# Side-chain swaps in a minibinder against an aryl-sulfate sulfotransferase

The starting design is a 63-residue minibinder that lays two helices against a mostly helical patch of an aryl-sulfate sulfotransferase from Alphaproteobacteria. All structures and binding effects here come from computation, not measurement.

Target sequence, possibly one domain of the protein: MTIRKQSISIAGHRTSFSLEEPFLQALKLLAERRGMTLAALVRSVDTTRPQTTNLSSALRLVVLADLQQRCGERLGAPTESDIQPSGTRSGTSSSS

Starting binder: SPLRMMIMAVREAVVRRRAALRASIARHKRLGGGNPKLAAEIAEDKSSLAEYKSYKRTLEALL

The two are predicted to dock like this:
């Protein structure tokens, strides 16, 4: 098997998971985008994962979901319609 | 590209997991079946193979 074992010592705890190197790199980049350490991201995933899903599988799914979202945003074309020239509501109907 | 690297890694994992499953099934069959430990190994290998096939499908759709 060419599965690369990735054992990360995080804050004195051994956190074992097996990720292919591209998944590990994508997970590291995801942590950076969220402004958190890799260890914190892994712990968060481990805490919230279903009991039926092991940590390595949960981490891969998180990476895949992020890729799908980011690819969808890129392919969805950044349009100017995201910037609404919504005029003022000349509203005196304000009330609350 | 990072996406293509990931696809290559997953494709390789599918091939190796399929081979491992085939070997586990053959060993279980040679031993006459009914060994709960071997049956559990086969079930794990099937589940793992299915996961990686799903990852492959998901990633390839992004190309």
């Amino acid at each position: 098997m060419t599965i690369r074992k990735q054992s990360i010592s995080i804050a004195g705890h051994r956190t074992s998971f097996s990720l292919e190197e591209p998944f590990l790199q994508a997970l590291k980049l995801l942590a950076e985008r969220r402004g958190m350490t890799l260890a914190a991201l892994v712990r968060s995933v481990d805490t919230t994962r279903p009991q039926t899903t092991n940590l390595s599988s949960a981490l891969r799914l998180v990476v895949l979901a992020d890729l799908q979202q980011r690819c969808g945003e890129r392919l969805g074309a950044p349009t100017e319609s995201d910037i609404q020239p919504s005029g003022t509501r000349s509203g005196t109907s304000s009330s609350s | 590209s990072p996406l293509r690297m990931m696809i290559m890694a997953v494709r390789e994992a599918v091939v190796r997991r399929r081979a491992a499953l085939r070997a586990s099934i053959a060993r279980h069959k040679r031993l006459g079946g009914g060994n709960p430990k071997l049956a559990a190994e086969i079930a794990e290998d099937k589940s793992s193979l299915a996961e990686y096939k799903s990852y492959k499908r998901t990633l390839e759709a992004l190309l």

On the binder's first helix, Met5, Met6, Ala9 and Val10 gather around target Pro22 and Phe23. On the second, Glu51 hydrogen-bonds to target Ser57 and Tyr52 to target Glu20 and Arg60, while Tyr55, Thr58, Leu59 and Leu62 follow the target's surface from Arg60 to Cys71. Each variant is made from the best design so far, the reference, and compared with it. Swaps are always in the binder.

1. Predicted affinity following A9R/A50V/S54A falls sharply, and no reliable binding pose emerges. Of these binder residues, only Ala9 has steady contacts in the reference, with target Glu20 and Pro22. A long arginine may not fit there as the helix currently sits, though the other swaps could contribute.

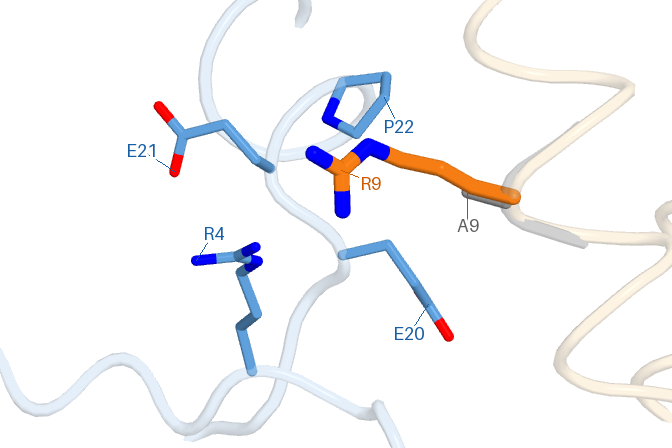
A9R overlaid on the reference pose near target Glu20, Glu21 and Pro22, with the old side chain gray, the new one orange and target residues blue. These views use one predicted model apiece and draw its polar contacts as dashes; the text counts only contacts that most of the models share.

2. With A9R/H28K/A50V, the binder is predicted to hold the target far less firmly. Its placement becomes uncertain, so the new contacts are unknown. Binder His28 and Ala50 have no steady target contact to lose, which again points toward the swap beside target Glu20 and Pro22, although A50V also recurs.

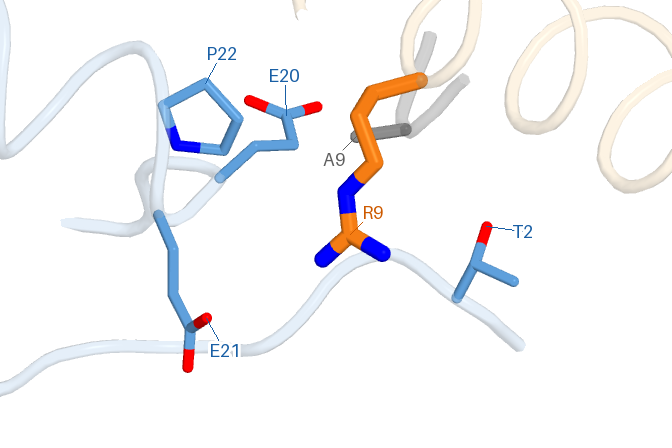
A9R with target Thr2, Glu20, Glu21 and Pro22.

3. A9L/Y55F is expected to lower affinity greatly, and the complex cannot be modelled with confidence. Leucine adds bulk beside target Pro22, while phenylalanine keeps the ring that lies against target Arg60 and Leu64 but drops its hydroxyl. Y55F is chemically the milder swap, but their effects are not separated.

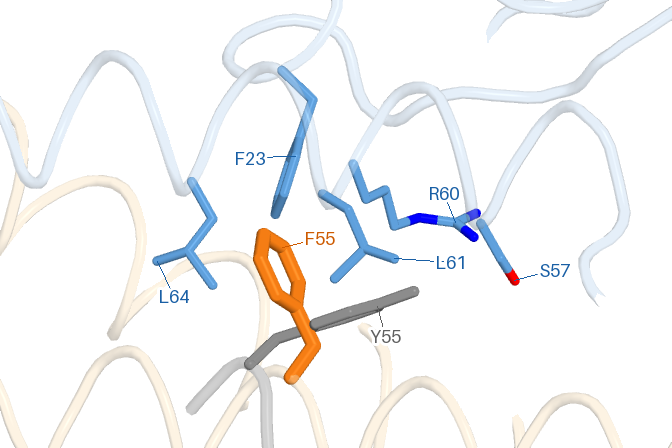
Y55F among target Phe23, Ser57, Arg60, Leu61 and Leu64.

4. Computed affinity drops steeply after V10F/E12L/L62A, leaving no dependable pose. In the reference, binder Val10 rests on target Phe23, binder Leu62 covers target Leu67, Gln68 and Cys71, and binder Glu12 has no steady partner. The variant plausibly crowds one hydrophobic contact while hollowing out another.

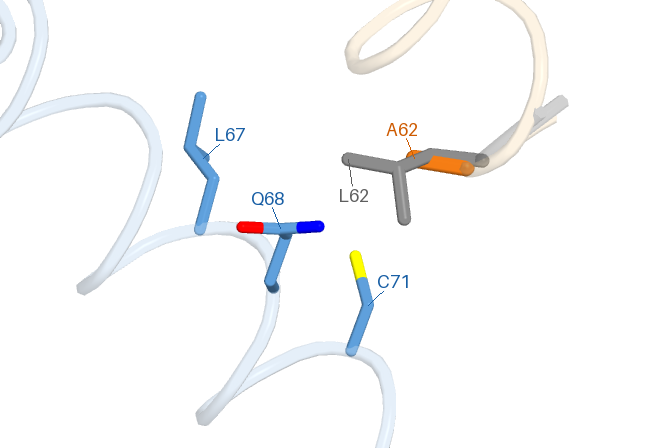
L62A overlaid on the reference pose, with target Leu67, Gln68 and Cys71.

5. With A9V/Y55W/L62F, the modelled grip is much weaker and the binder finds no clear seat. All three swaps enlarge side chains already touching the target, near its Pro22, Leu64 and Leu67 respectively. Extra hydrophobic surface helps only where there is room, and here there may be too little.

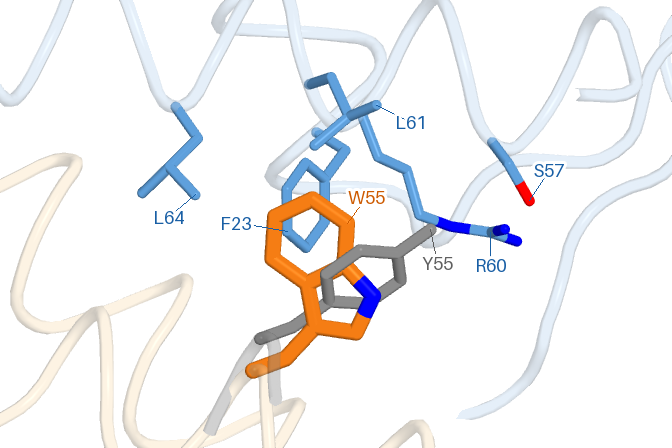
Y55W with target Phe23, Ser57, Arg60, Leu61 and Leu64.

6. M5F/V10T/Y55E is expected to lower affinity. Binder Phe5 keeps target Pro22 and adds Met1, and binder Glu55 stays against target Arg60 and Leu64, forming a salt bridge with the arginine. Binder Met8 and Arg16 also pick up target Met1 and Ile3. However, the more polar Thr10 only grazes target Phe23, and binder Met6 loses target Val63. Looser central packing seems to outweigh the additions.

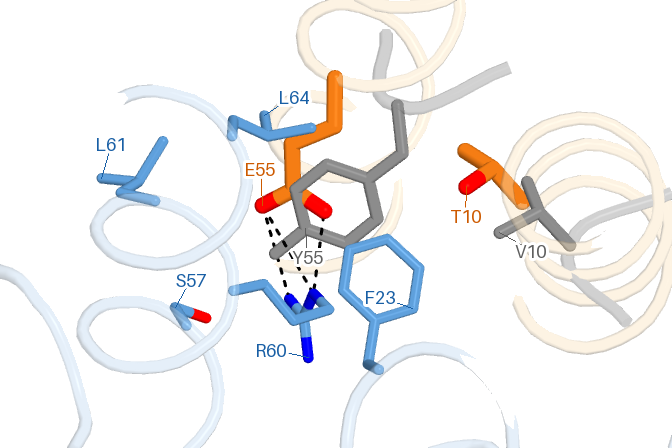
Y55E and V10T with target Phe23, Arg60 and Leu64.

7. Predicted affinity decreases greatly following A9R/N35D, with no trustworthy pose. Binder Asn35 is a loop residue without steady target contact. Arginine in place of the alanine beside target Glu20 and Pro22 is the feature shared with variants 1 and 2, suggesting that it suits the starting background poorly.

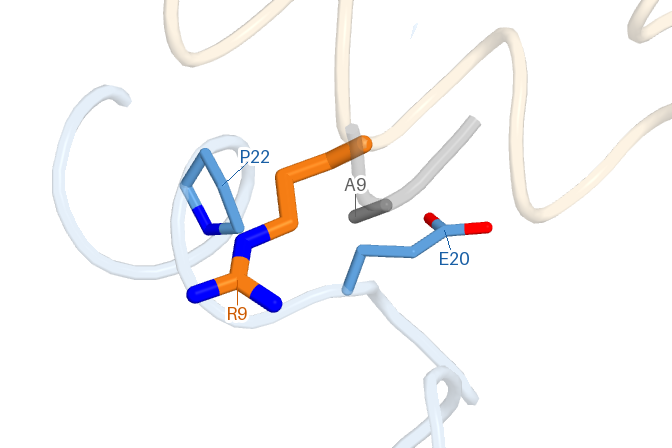
A9R beside target Glu20 and Pro22.

8. With M5F/E12H/R16V, the binder is predicted to hold the target about as firmly, and the reference stays. Binder Phe5 retains target Pro22, and both it and binder His12 reach target Met1, while Val16 gives up arginine's faint touch on that residue. Contacts with the very end of the target chain may be worth little.

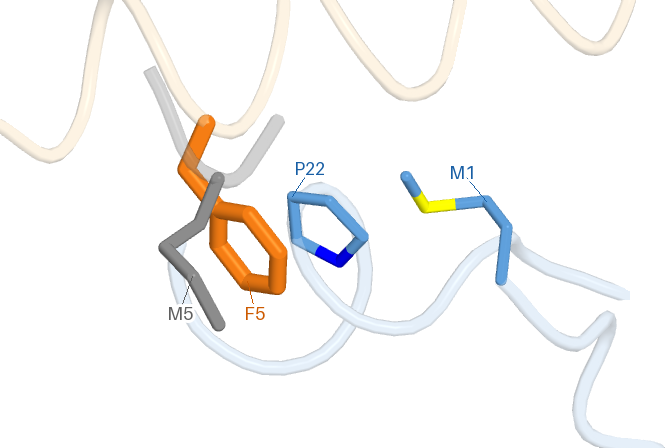
M5F with target Met1 and Pro22.

9. A13D/E51R is expected to weaken binding severely, and the docking becomes uncertain. Binder Ala13 lightly touches target Glu20, so aspartate would bring like charges together. Binder Glu51 hydrogen-bonds to target Ser57, and arginine there could lose that bond and repel nearby target Arg60. Either could account for the result.

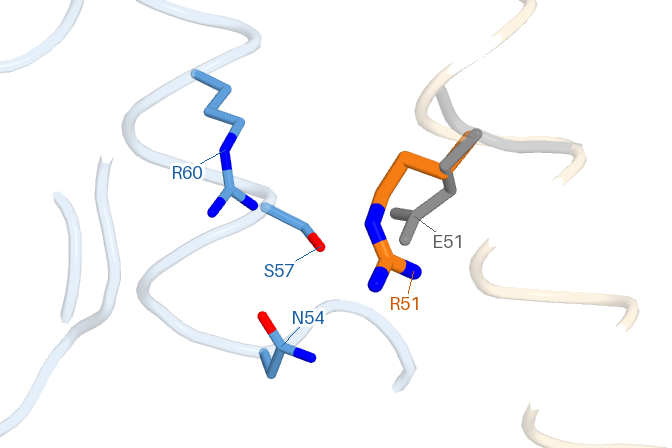
E51R overlaid on the reference pose, with target Asn54, Ser57 and Arg60.

10. Modelled affinity falls a long way after M6W/R16N/Y55D, with no convincing arrangement of the chains. Binder Met6 nestles among target Pro22, Phe23, Val63 and Leu67, where a rigid tryptophan may not fit. Aspartate also removes the ring lying on target Arg60 and Leu64. Binder Arg16, which only brushes target Met1, is a less likely cause.

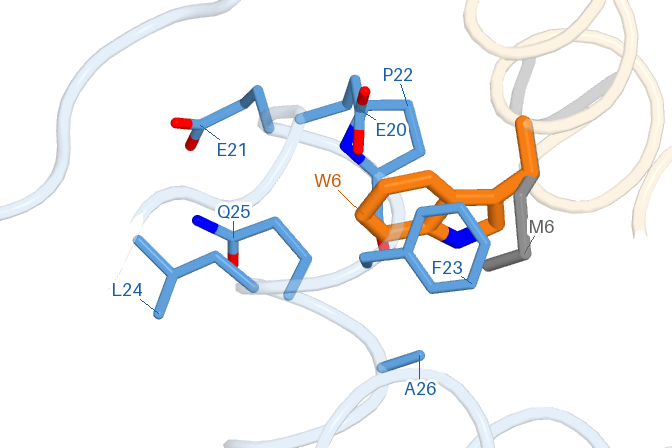
M6W overlaid on the reference pose, with target residues Glu20 through Ala26.

11. With M6Y/Y55Q, the predicted hold is far looser, again without a settled pose. A stiff ring replaces the flexible methionine beside target Phe23, and a polar amide replaces the aromatic cover on target Leu64. The same two binder positions change in variant 10, so neither can be blamed alone.

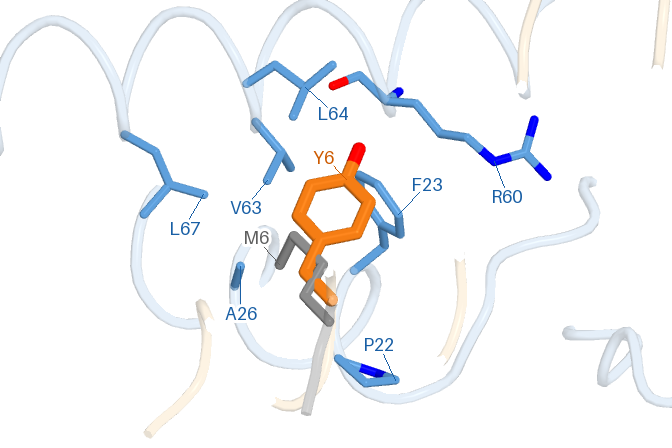
M6Y overlaid on the reference pose, with target Pro22, Phe23, Val63 and Leu67.

12. M5D/E12K/R16M is expected to leave affinity roughly intact, and is not carried forward. Binder Asp5 keeps little of methionine's contact with target Pro22, Lys12 has no steady partner, and Met16 settles against target Met1. Together with variant 8, this suggests that these three binder positions tolerate quite different chemistry.

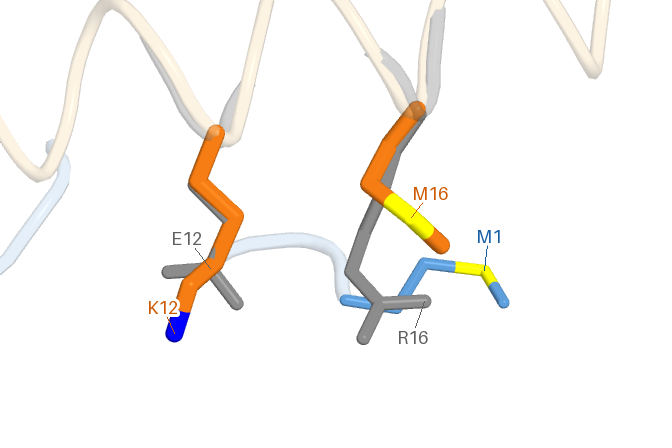
E12K and R16M near target Met1, with the reference binder overlaid on the new pose.

13. Predicted affinity increases following M5K/A13Q, and this variant becomes the reference. Binder Lys5 lies against target Pro22 as methionine did. Where alanine hardly reached target Glu20, Gln13 hydrogen-bonds to it and also contacts target Met1. A neutral amide can donate a hydrogen bond to a carboxylate without charge repulsion, which is a plausible source of the gain, though neither swap is tested alone.

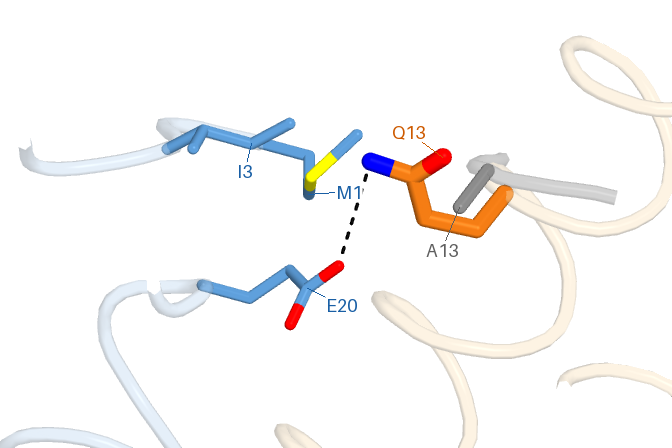
A13Q with target Met1, Ile3 and Glu20.

14. With A9L/Y55K, the binder is predicted to hold on much less firmly than the new reference, and cannot be placed reliably. Binder Ala9 now sits against target Met1, Glu20 and Pro22, which leucine may crowd. Lysine would meanwhile trade aromatic packing for a positive charge beside target Arg60.

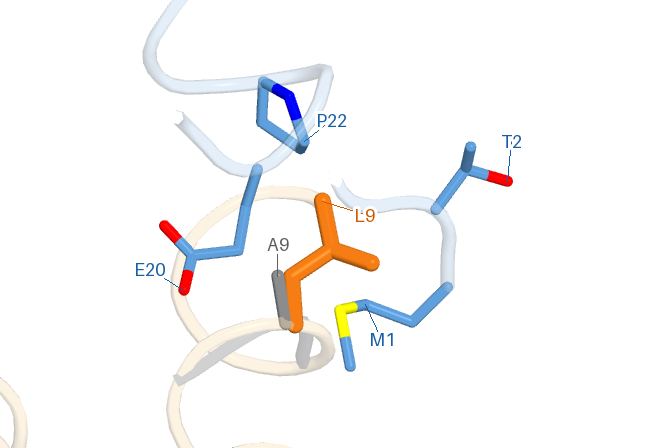
A9L overlaid on the reference pose, with target Met1, Thr2, Glu20 and Pro22.

15. A9F/V10Y/E51D is expected to cut affinity heavily, and no credible pose remains. Large rings replace compact side chains facing target Pro22 and Phe23, while the shorter aspartate may fall short of target Ser57. Crowding and a lost hydrogen bond are both reasonable guesses.

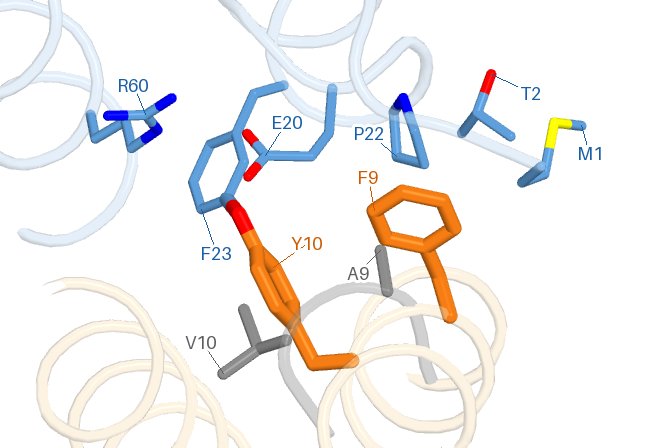
A9F and V10Y with target Glu20, Pro22, Phe23 and Arg60.

16. Computed affinity decreases sharply after Y55S/L62Y. Binder Ser55 loses tyrosine's packing against target Arg60 and scarcely reaches Leu64. Binder Tyr62 keeps target Gln68 and Cys71 but loses Leu67, as does binder Met6. Target Arg60 gains a salt bridge from binder Glu51 and packing from binder Tyr52, but these apparently cannot make up for the lost hydrophobic contact.

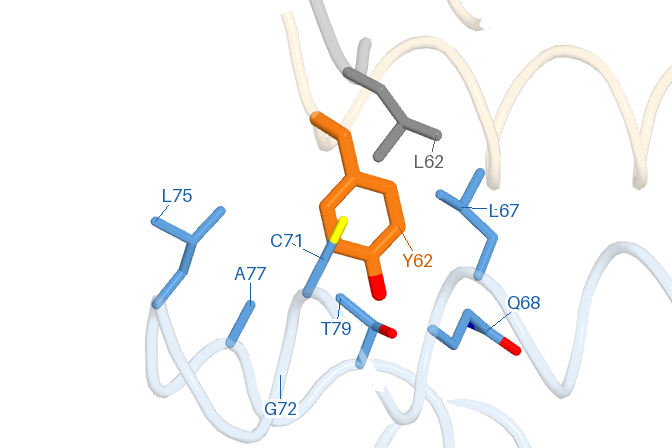
L62Y with target Leu67, Gln68, Cys71 and Leu75.

17. With A9R/Q13A/R18I, the binder is predicted to hold the target more firmly, making this the reference. The pose shifts. Binder Arg9 touches only target Pro22, and the restored Ala13 rests on target Glu20 and Pro22 without glutamine's hydrogen bond. Binder Lys5 leaves target Pro22, binder Met6 moves from target Pro22 and Phe23 to Gln25, and binder Leu3 gains target Arg70 and Cys71. This new seating may accommodate the arginine that fared badly in variants 1, 2 and 7. The contacts do not explain why the shift happens here, and binder position 18 has no steady target contact before or after.

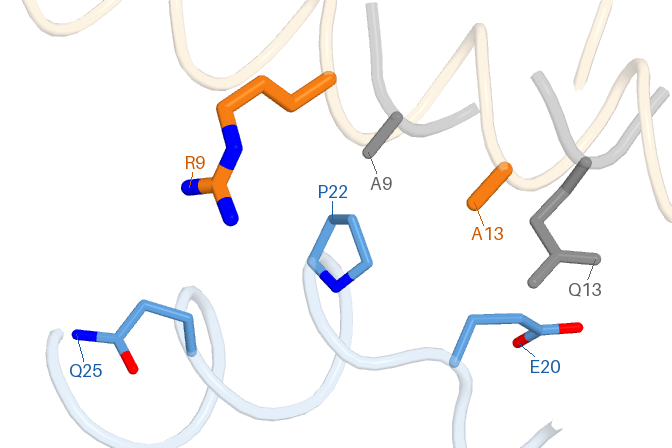
Q13A and A9R with target Glu20, Pro22 and Gln25, the previous binder overlaid on the new pose.

18. A13Y/E51T/Y52G is expected to reduce affinity drastically, leaving the pose unresolved. Glycine removes the side chain that hydrogen-bonds to target Glu20 and Arg60, and tends to destabilize helices. Threonine may not reach target Ser57, and tyrosine at binder position 13 may crowd target Glu20 and Pro22. Any of these could contribute.

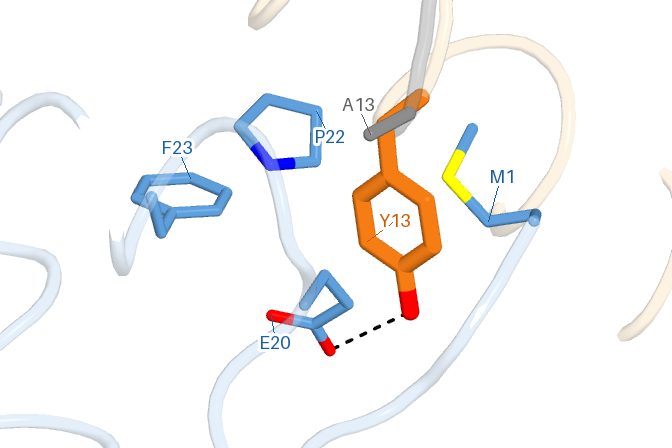
A13Y with target Met1, Glu20, Pro22 and Phe23.

The best design overall is variant 17, which differs from the start by M5K/A9R/R18I. Its interface is modelled with confidence, and its predicted binding is far better than the starting design's.

Final binder: SPLRKMIMRVREAVVRRIAALRASIARHKRLGGGNPKLAAEIAEDKSSLAEYKSYKRTLEALL

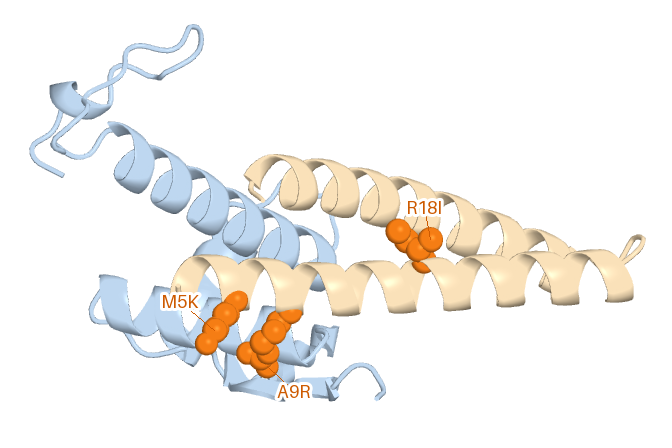
The whole final complex, with the target pale blue, the binder pale orange and the M5K/A9R/R18I side chains as orange spheres.

The predictions favor a second helix that combines polar anchors with hydrophobic cover. Binder Glu51 hydrogen-bonds to target Ser57, and binder Tyr52 to target Glu20 and Arg60. The binder's aromatic Tyr55 and aliphatic Leu59 and Leu62 cover target Leu61, Leu64 and Leu67, with binder Thr58 against target Gln68. Every variant that alters binder position 51, 52, 55 or 62 fares worse, though always alongside other swaps.

On the first helix, the favored arrangement has compact Val10, Ala13 and Val14 around target Pro22 and Phe23, flexible Met6 against target Gln25 and Ala26, and aliphatic Leu3 and Ile7 toward target Cys71 and Leu67. Binder positions 9 and 13 appear to depend on the pose: alanine and glutamine, respectively, suit the original seating, while arginine and alanine suit the shifted one. Binder positions 5, 12 and 16 look permissive, at least in the original pose. The predictions argue against large rings at binder positions 6 and 10, like charges beside target Glu20 or Arg60, and giving up hydrophobic packing for a salt bridge.